The starting design is an antibody Fv against a bacterial DUF1353 domain-containing protein.

Target sequence: MEIRRPILKPYDKDKFELVGEYRHKEIIVPTGYKTNGANVPRIFWSIFPPNSPEYLSATLVHDWLCEQREFQKADEILREMMSELGCSKLKVWIFYTACRIYHKFRYGA

Starting design: VH: QVQLVQSGAEVKKPGSSVKVSCKASGYTPPASLTHWVRQAPGQGLEWIGYIYTRDGSTEYNQKFKDKATITADESTNTAYMELSSLRSEDTAVYYCARYGTSGTYWGQGTLVTVSS VL: DIQMTQSPSTLSASVGDRVTITCSASSSIESVHWYQQKPGKAPKLLIYTTDRLQSGVPARFSGSGSGTEFTLTISSLQPDDFATYYCHQSWNRTNTFGQGTKVEVK

A model of the two together, with the target as the first chain:
């Protein structure tokens, strides 16, 4: 399935608002959702900006699922979407692993 | 899994108001987007509006802007829709629906009957 | 204020038939969603974002279209498919359903 790009507008530095509803499979990110792509641990932000156009669709959905407290699903979908978007295997592994460890440790999830 | 349970059927007189509740059970996220949809007997679906509890924002179908008021109580994980100035044309089954991570969840429906 | 008009309003069909339902929007929209509803039950999502099959929905259902014209197709109608179908748009924060298409036994 082709990963569609979301339509976002900036509303603050590194913060975006979703202009139109974004759907990925059964996951629905509502219009007006505000995100900075930021459930990747901050230590990686200087190397892998959370709002990079390369994987922004993936981090949008990930933020939404994390807000819904579906952390394991969020991390798995992040890996899936980043891979489908053509991100390097190393980048995908780093994002997935960092998020998985953080969520497991911080939330038991 | 989220399960949406709506309040029971209501019979109301014209000119009165009714408040329908929609309570989510299961894991309760800090923010939710709850839609309200109605279906008059033998008729199609009409979207009424939604509330997004993260910032309290609402949107309404223009037809219902002066008829319906949608609110939410995050502490009880319950959304509400109040219908004012009821008329017989407002007789319908009213559904709540929420966005989920595995699809859209729908309540069982609440029949509101407006008759003298 | 986007209006969604479905055709036909009622469709008589037999098991095995190919069924096509159309949905016309009053102005250009990005996508539509399709729901199935049986009497006494809440609607069930079949197709989202015009052509994407919802999980657990049989492959005989498909969707297509763009701009103002969208279609739902059932390639070989099954007994479970006699129901009412709605198109739905949710772009621009507002939502609109089509008036519905009832698929009934010929």
């Amino acid at each position: 399935m082709e990963i569609r790009r979301p339509i976002l507008k900036p509303y603050d530095k590194d913060k975006f608002e979703l202009v139109g509803e974004y759907r990925h499979k059964e996951i629905i990110v509502p219009t007006g959702y505000k995100t900075n792509g930021a459930n990747v641990p901050r230590i990686f932000w200087s190397i892998f900006p959370p709002n990079s156009p390369e994987y922004l669709s993936a981090t949008l959905v990930h933020d939404w699922l994390c807000e819904q407290r579906e952390f394991q699903k969020a991390d798995e979908i992040l890996r899936e979407m980043m891979s489908e978007l053509g991100c390097s295997k190393l980048k995908v592994w780093i994002f997935y692993t960092a998020c998985r460890i953080y969520h497991k440790f911080r939330y038991g999830a | 899994q989220v399960q949406l349970v709506q309040s029971g059927a209501e019979v109301k007189k014209p000119g009165s108001s009714v408040k329908v509740s929609c309570k989510a059970s299961g894991y309760t996220p800090p923010a939710s987007l709850t839609h309200w949809v109605r279906q008059a007997p033998g008729q199609g679906l009409e979207w009424i509006g939604y509330i997004y509890t993260r910032d309290g924002s609402t949107e309404y179908n223009q037809k219902f802007k002066d008829k319906a008021t949608i609110t939410a109580d995050e502490s009880t994980n319950t959304a509400y829709m109040e219908l004012s100035s009821l008329r017989s044309e407002d007789t319908a089954v009213y559904y709540c629906a929420r966005y989920g991570t595995s699809g859209t969840y729908w309540g069982q429906g609440t029949l509101v009957t407006v008759s003298s | 204020d986007i209006q969604m008009t479905q055709s036909p309003s009622t469709l008589s069909a037999s098991v095995g038939d190919r069924v096509t339902i159309t949905c016309s929007a009053s102005s250009s929209i990005e996508s539509v969603h399709w729901y199935q509803q049986k009497p006494g039950k809440a609607p069930k999502l079949l197709i989202y974002t015009t052509d994407r099959l919802q999980s657990g929905v049989p492959a005989r259902f498909s969707g297509s279209g763009s701009g103002t014209e969208f279609t739902l197709t059932i390639s070989s109608l099954q007994p479970d498919d006699f129901a009412t179908y709605y198109c739905h748009q949710s772009w621009n924060r507002t939502n609109t359903f089509g008036q519905g298409t009832k698929v009934e036994v010929k």

Residues are numbered sequentially along each chain, without an antibody numbering scheme. The heavy chain lies against the target's Trp64 to Lys73 stretch and reaches Pro30, Tyr33 and Lys34. The light chain covers target residues including Glu17, Arg23 and Lys25, and both chains hydrogen-bond to the target's Glu21. Every structure and outcome here is computed rather than measured.

Each round alters the parent sequence, meaning the best design so far.

## Round 1: Heavy-chain 29 and 54

Problem: Pro29 rests on target Gln68. Arg54 touches target Tyr33, hydrogen-bonds to the Lys34 backbone and forms a salt bridge with Glu67. Would heavy-chain Pro29Phe/Arg54Lys leave predicted binding unaffected?

Solution: No, predicted binding drops sharply, and the parent stays. The variant cannot be placed reliably on the target, so contacts offer no explanation, and neither substitution can be singled out.

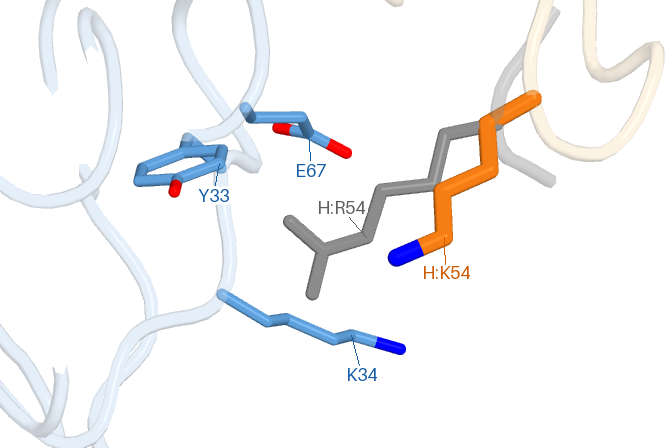
Heavy-chain Arg54Lys is overlaid on the parent's pose near target Tyr33, Lys34 and Glu67, with the old side chain gray, the new one orange and target residues blue. Dashes in these pictures mark polar contacts in a single prediction; the text goes by what most predictions agree on, which may be fewer bonds.

## Round 2: Heavy-chain 50

Problem: Tyr50 has no lasting contact with the target. Does heavy-chain Tyr50Leu enhance predicted affinity?

Solution: No, it is comparable, and the parent stays. Leucine makes no lasting contact either, which probably explains the indifference.

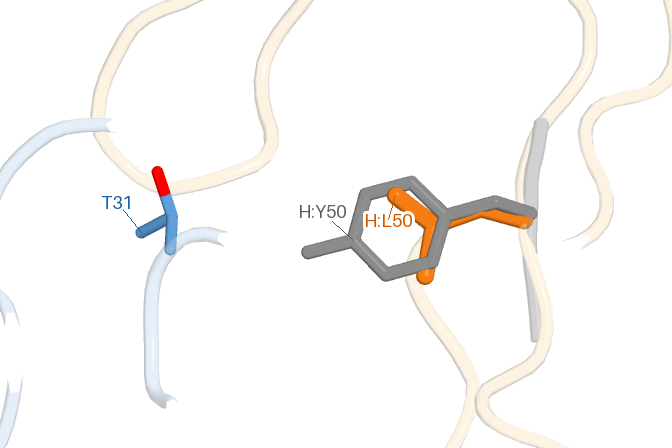
Heavy-chain Tyr50Leu is shown with target Thr31.

## Round 3: Heavy-chain 102

Problem: Ser102, in CDR-H3, only grazes target Glu26 and Lys73. Does heavy-chain Ser102Arg make a weaker binder in the model?

Solution: No, it makes a stronger predicted binder and becomes the parent sequence. Arginine lies against target Glu26 and Ile27 and forms salt bridges with Glu26 and Glu70. Reaching both carboxylates probably outweighs repulsion from the target's nearby Lys73.

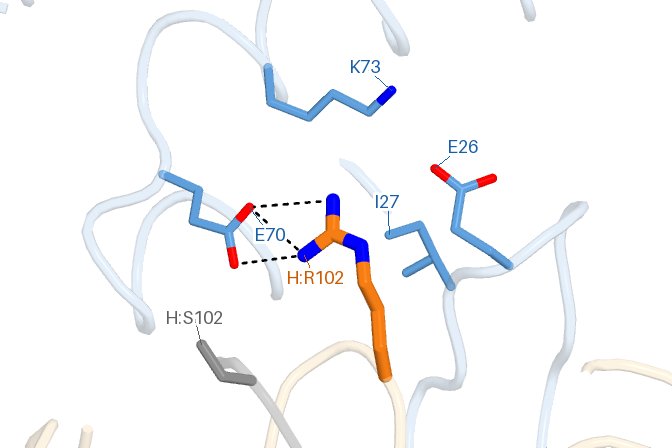
Heavy-chain Ser102Arg is shown with target Glu26, Ile27, Glu70 and Lys73, the old binder overlaid on the new pose.

## Round 4: Light-chain 92 and 93

Problem: Asn92 and Arg93 both make backbone hydrogen bonds with target Val19. Arg93 also touches target Thr31 and pairs with Glu17, close to the positive Lys9. Which way does light-chain Asn92Glu/Arg93Lys shift predicted affinity?

Solution: Neither way, so the parent stays. The bonds to Val19 disappear, but Lys93 keeps the Glu17 salt bridge and light-chain Trp91 gains contacts with target Glu21 and Thr31. Gains and losses may cancel.

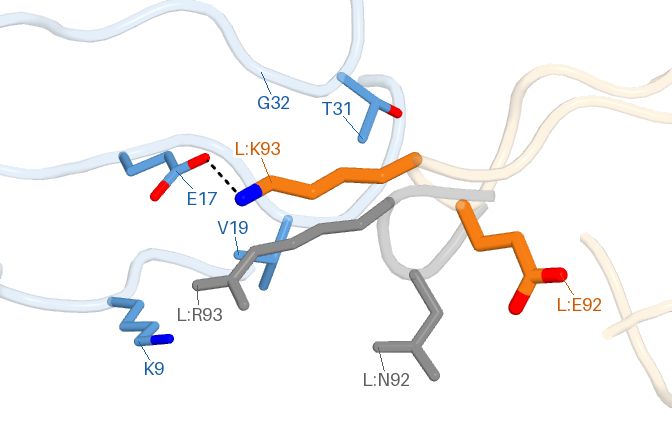
Light-chain Asn92Glu/Arg93Lys is shown with target Lys9, Glu17, Val19, Thr31 and Gly32.

## Round 5: Heavy-chain 50 and 102

Problem: Tyr50 now touches target Gly32, while Arg102 bridges target Glu26 and Glu70. Does heavy-chain Tyr50Trp/Arg102Lys reduce predicted binding?

Solution: Yes, greatly, and the parent stays. No dependable pose emerges. Tryptophan might crowd the interface, or lysine might span the two glutamates poorly, but this pair cannot separate those possibilities.

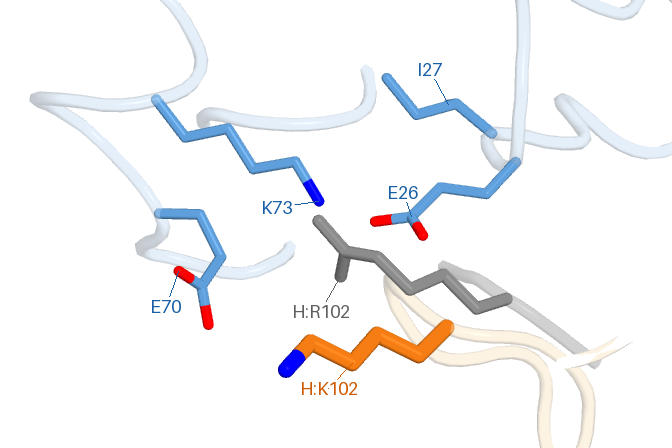
Heavy-chain Arg102Lys is shown with target Glu26, Ile27, Glu70 and Lys73.

## Round 6: Heavy-chain 52

Problem: Tyr52 lies against target Tyr33 and Lys34 and hydrogen-bonds to the latter's backbone. Would heavy-chain Tyr52Ser be predicted to mature affinity?

Solution: No, predicted affinity stays flat, and the parent is kept. Serine only brushes Lys34, but heavy-chain Arg54 gains contacts with target Lys34 and Asn36, perhaps compensating for the missing ring.

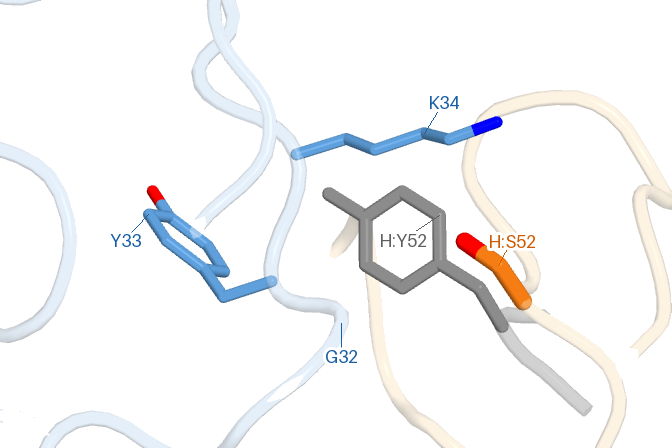
Heavy-chain Tyr52Ser is shown with target Gly32, Tyr33 and Lys34.

## Round 7: Light-chain 30 and 52

Problem: Glu30 forms a salt bridge with target Arg4. Arg52 touches target Lys25 and Glu26 and hydrogen-bonds to the Lys25 backbone. Is it true that light-chain Glu30Asn/Arg52Tyr leaves predicted binding unaffected?

Solution: No, predicted binding rises, and both substitutions enter the parent sequence. Asn30 hydrogen-bonds to the backbone of target Glu21, while Tyr52 lies against target Arg23, Lys25 and Glu26. A neutral ring may suit this partly basic patch better than another positive charge, although this round cannot divide the credit.

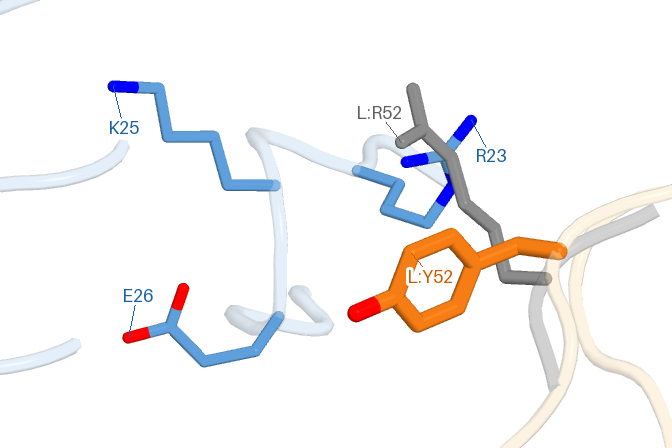
Light-chain Arg52Tyr is shown with target Arg23, Lys25 and Glu26, the old binder overlaid on the new pose.

## Round 8: Light-chain 93

Problem: Arg93 pairs with target Glu17 and sits near target Lys9. Does light-chain Arg93Asn enhance predicted affinity?

Solution: Yes, and it becomes the parent sequence. Asparagine hydrogen-bonds to Glu17. A neutral amide probably helps by keeping that partner while removing positive charge near Lys9, a charge that round 4's lysine retains.

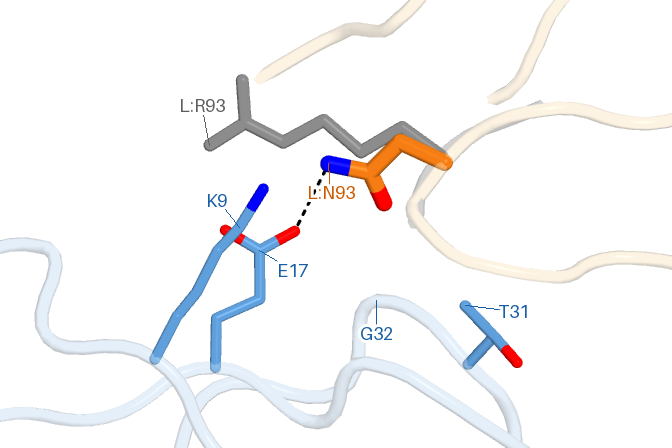
Light-chain Arg93Asn is shown with target Lys9, Glu17, Thr31 and Gly32.

## Round 9: Heavy-chain 27

Problem: Tyr27 makes only glancing contact with target Arg69. Does heavy-chain Tyr27Trp make a weaker predicted binder?

Solution: No, predicted binding is essentially unchanged, and the parent stays. Tryptophan rests more fully on Arg69, but extra contact with this loop residue appears to add little.

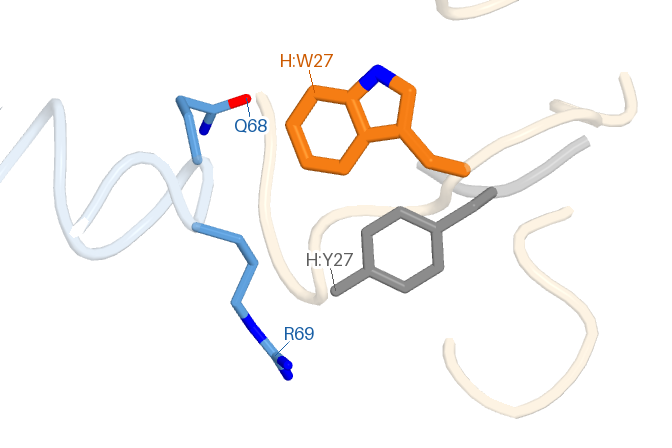
Heavy-chain Tyr27Trp is shown with target Gln68 and Arg69.

## Round 10: Heavy-chain 102

Problem: Arg102 touches target Ile27 and pairs with Glu26 and Glu70. In which direction does heavy-chain Arg102Leu shift predicted affinity?

Solution: Steeply downward, so the parent stays. Leucine holds no lasting contact, and neighboring heavy-chain Thr101 loses its backbone bond to target Ile28. A hydrocarbon side chain cannot form salt bridges and probably suits this charged site poorly.

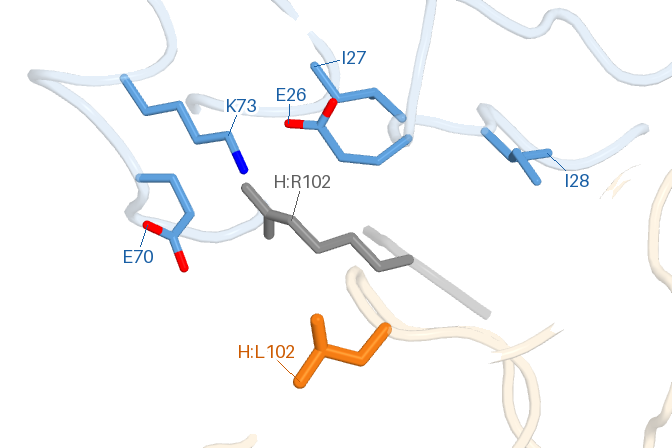
Heavy-chain Arg102Leu is shown with target Glu26, Ile27, Ile28, Glu70 and Lys73.

## Round 11: Heavy-chain 99

Problem: Tyr99 hydrogen-bonds to target Glu21 and rests on Pro30 and Trp64. Does heavy-chain Tyr99Leu reduce predicted binding?

Solution: Yes, it does, and the parent stays. Leucine only skims Pro30, and heavy-chain Thr101 loses contact with target Leu65 and Gln68. The site seems to use both parts of tyrosine, the ring for packing and the hydroxyl for Glu21.

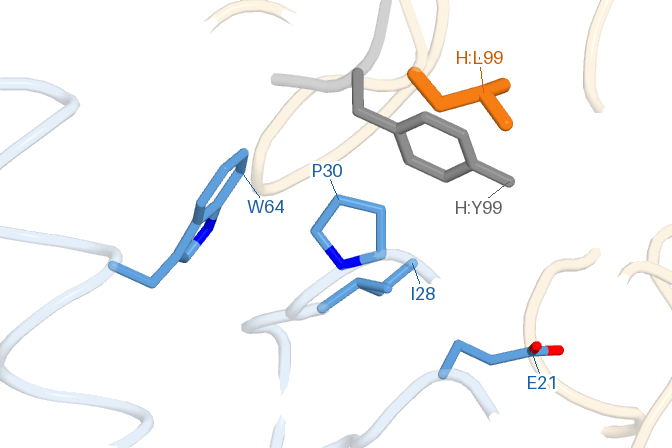
Heavy-chain Tyr99Leu is shown with target Glu21, Ile28, Pro30 and Trp64.

## Round 12: Light-chain 48

Problem: Framework residue Tyr48 touches target Arg23 and Ile28 and hydrogen-bonds to the Glu26 backbone. Would light-chain Tyr48Leu count as affinity-maturing in the model?

Solution: No, predicted affinity is level, and the parent stays. Leucine keeps only the Ile28 contact, suggesting that hydrophobic packing is enough here.

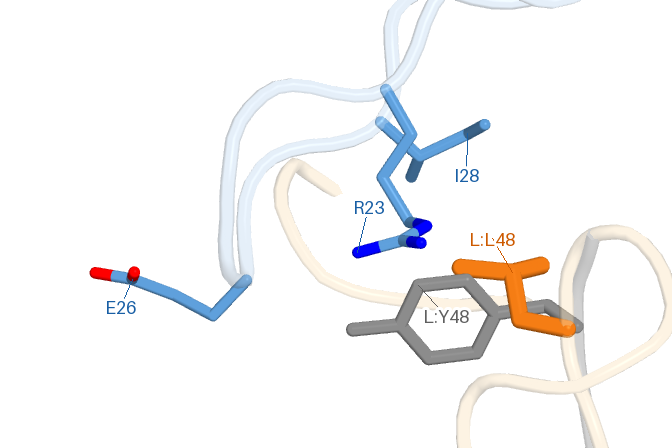
Light-chain Tyr48Leu is shown with target Arg23, Glu26 and Ile28.

## Round 13: Heavy-chain 52 and 54

Problem: Tyr52 touches target Tyr33 and Lys34 and hydrogen-bonds to Glu67. Arg54 pairs with the same glutamate and binds the Lys34 backbone. Would heavy-chain Tyr52Phe/Arg54Trp leave predicted binding unaffected?

Solution: No, predicted binding falls heavily, and the parent stays. Phe52 touches Tyr33 and Trp54 touches Lys34, but neither engages Glu67. Losing both polar links to that glutamate is a likely cause, though neither substitution is tested alone.

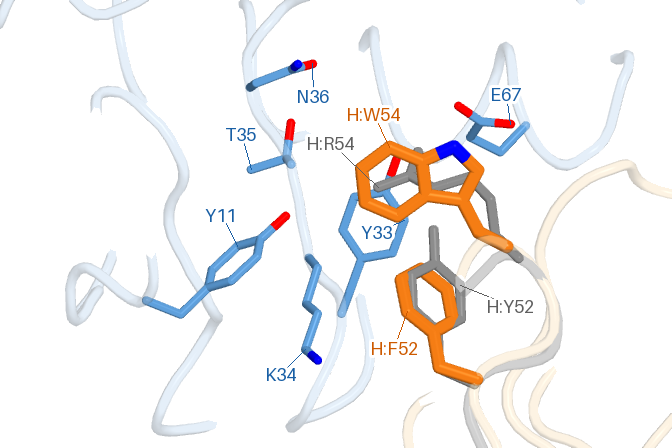
Heavy-chain Tyr52Phe/Arg54Trp is shown with target Tyr33, Lys34, Glu67 and neighbors.

## Round 14: Heavy-chain 31 and light-chain 52

Problem: The backbone of heavy-chain Ala31 hydrogen-bonds to target Gln68, and light-chain Tyr52 covers target Arg23, Lys25 and Glu26. Does Ala31Asp/Tyr52Thr enhance predicted affinity?

Solution: No, it is greatly diminished, and the parent stays. The model finds no convincing placement. An added acid near target Glu67, the loss of the ring, or both could be responsible.

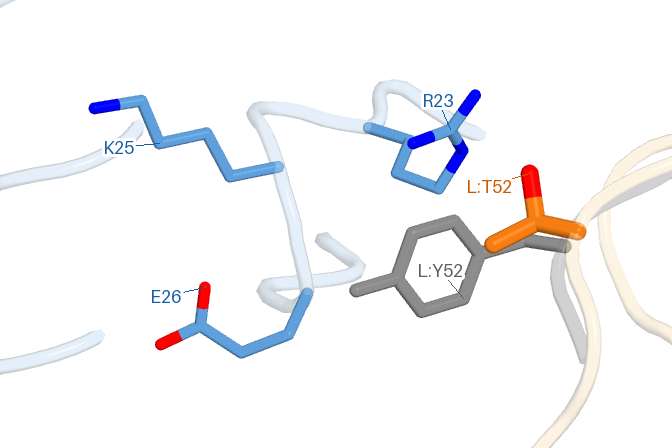
Light-chain Tyr52Thr is overlaid on the parent's pose near target Arg23, Lys25 and Glu26.

## Round 15: Heavy-chain 54

Problem: Arg54 binds the backbone of target Lys34 and pairs with Glu67. Does heavy-chain Arg54Lys alone make a weaker predicted binder?

Solution: No, predicted binding holds, and the parent stays. Lysine gives up the backbone bond but keeps the salt bridge, so charge seems to be what matters. This casts suspicion on Pro29Phe in round 1, although the parent there is different.

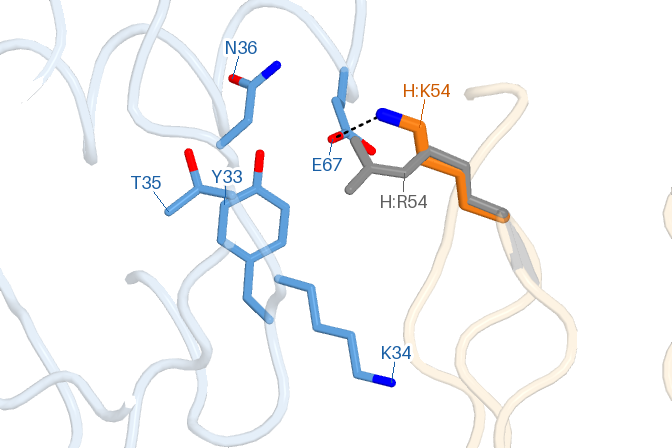
Heavy-chain Arg54Lys is shown with target Tyr33, Lys34, Thr35, Asn36 and Glu67.

## Round 16: Light-chain 52

Problem: Tyr52 lies across target Arg23, Lys25 and Glu26. Which way does light-chain Tyr52Arg move predicted affinity?

Solution: Downward, so the parent stays. Arginine touches target Arg23 and Ile28 and binds the Glu26 backbone, while heavy-chain Arg102 loses its Glu26 salt bridge. This isolated reversal supports a contribution from tyrosine in round 7, perhaps because it avoids crowding positive charges together.

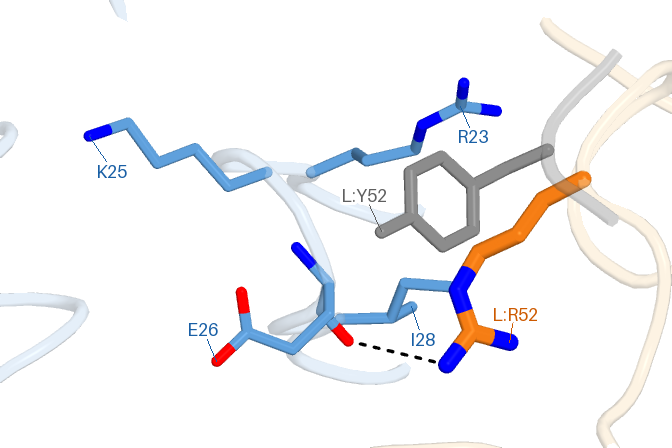
Light-chain Tyr52Arg is shown with target Arg23, Lys25, Glu26 and Ile28.

## Round 17: Heavy-chain 102

Problem: Arg102 spans target Glu26 and Glu70, close to Lys73. Does heavy-chain Arg102Ser reduce predicted binding?

Solution: Yes, it does, and the parent stays. Serine just grazes target Glu26 and Ile28. Like leucine, it forms neither salt bridge, reinforcing the inference that arginine's charge and reach matter.

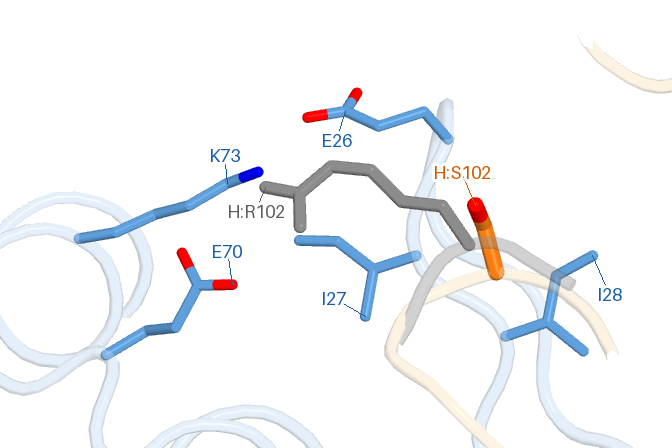
Heavy-chain Arg102Ser is shown with target Glu26, Ile27, Ile28, Glu70 and Lys73.

## Round 18: Light-chain 51

Problem: Asp51 forms a salt bridge with target Arg23. Would light-chain Asp51Pro be predicted to mature affinity?

Solution: No, it erodes predicted affinity, and the parent stays. Proline makes no lasting contact, and heavy-chain Arg102 loses its bridge to target Glu26. The missing acid, a constrained CDR-L2 backbone, or both may be the cause.

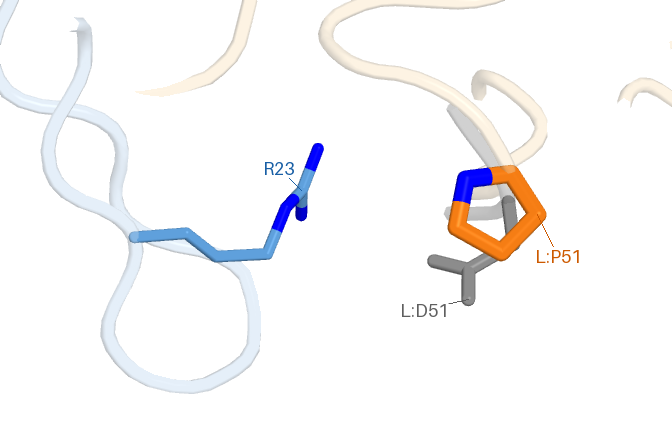
Light-chain Asp51Pro is shown with target Arg23.

## The resulting design

The best design is the one from round 8, carrying heavy-chain Ser102Arg and light-chain Glu30Asn/Arg52Tyr/Arg93Asn. It is predicted to bind far better than the start, with a confidently modelled interface.

Final design: VH: QVQLVQSGAEVKKPGSSVKVSCKASGYTPPASLTHWVRQAPGQGLEWIGYIYTRDGSTEYNQKFKDKATITADESTNTAYMELSSLRSEDTAVYYCARYGTRGTYWGQGTLVTVSS VL: DIQMTQSPSTLSASVGDRVTITCSASSSINSVHWYQQKPGKAPKLLIYTTDYLQSGVPARFSGSGSGTEFTLTISSLQPDDFATYYCHQSWNNTNTFGQGTKVEVK

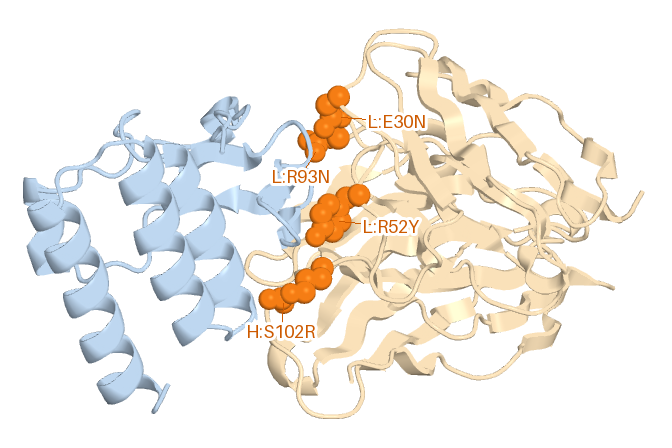
The whole final complex shows the target in pale blue and the binder in pale orange, with side chains that differ from the start as orange spheres.

On the heavy chain, the predictions favor arginine at 102 to reach target Glu26 and Glu70, and tyrosine at 99 to link Glu21, Pro30 and Trp64. Position 54 appears to want a positive side chain, arginine or lysine, facing target Glu67.

On the light chain, they favor aspartate at 51 opposite target Arg23, tyrosine at 52 across Arg23, Lys25 and Glu26, and neutral asparagine at 93 for Glu17. Heavy-chain 27, 50 and 52 and light-chain 48 each tolerate the single substitution tried, without predicted gain.

The predictions argue against stripping charged or polar partners from the target's Glu21, Arg23, Glu26, Glu67 and Glu70, and against arginine at light-chain 52 or 93, where the target has positive charges of its own nearby. Heavy-chain Pro29Phe, Ala31Asp, Tyr50Trp and Arg102Lys and light-chain Tyr52Thr also call for caution, though each is seen only as part of a pair. Across this mixed surface, the predictions favor side chains that suit both their direct partner and the charges around it.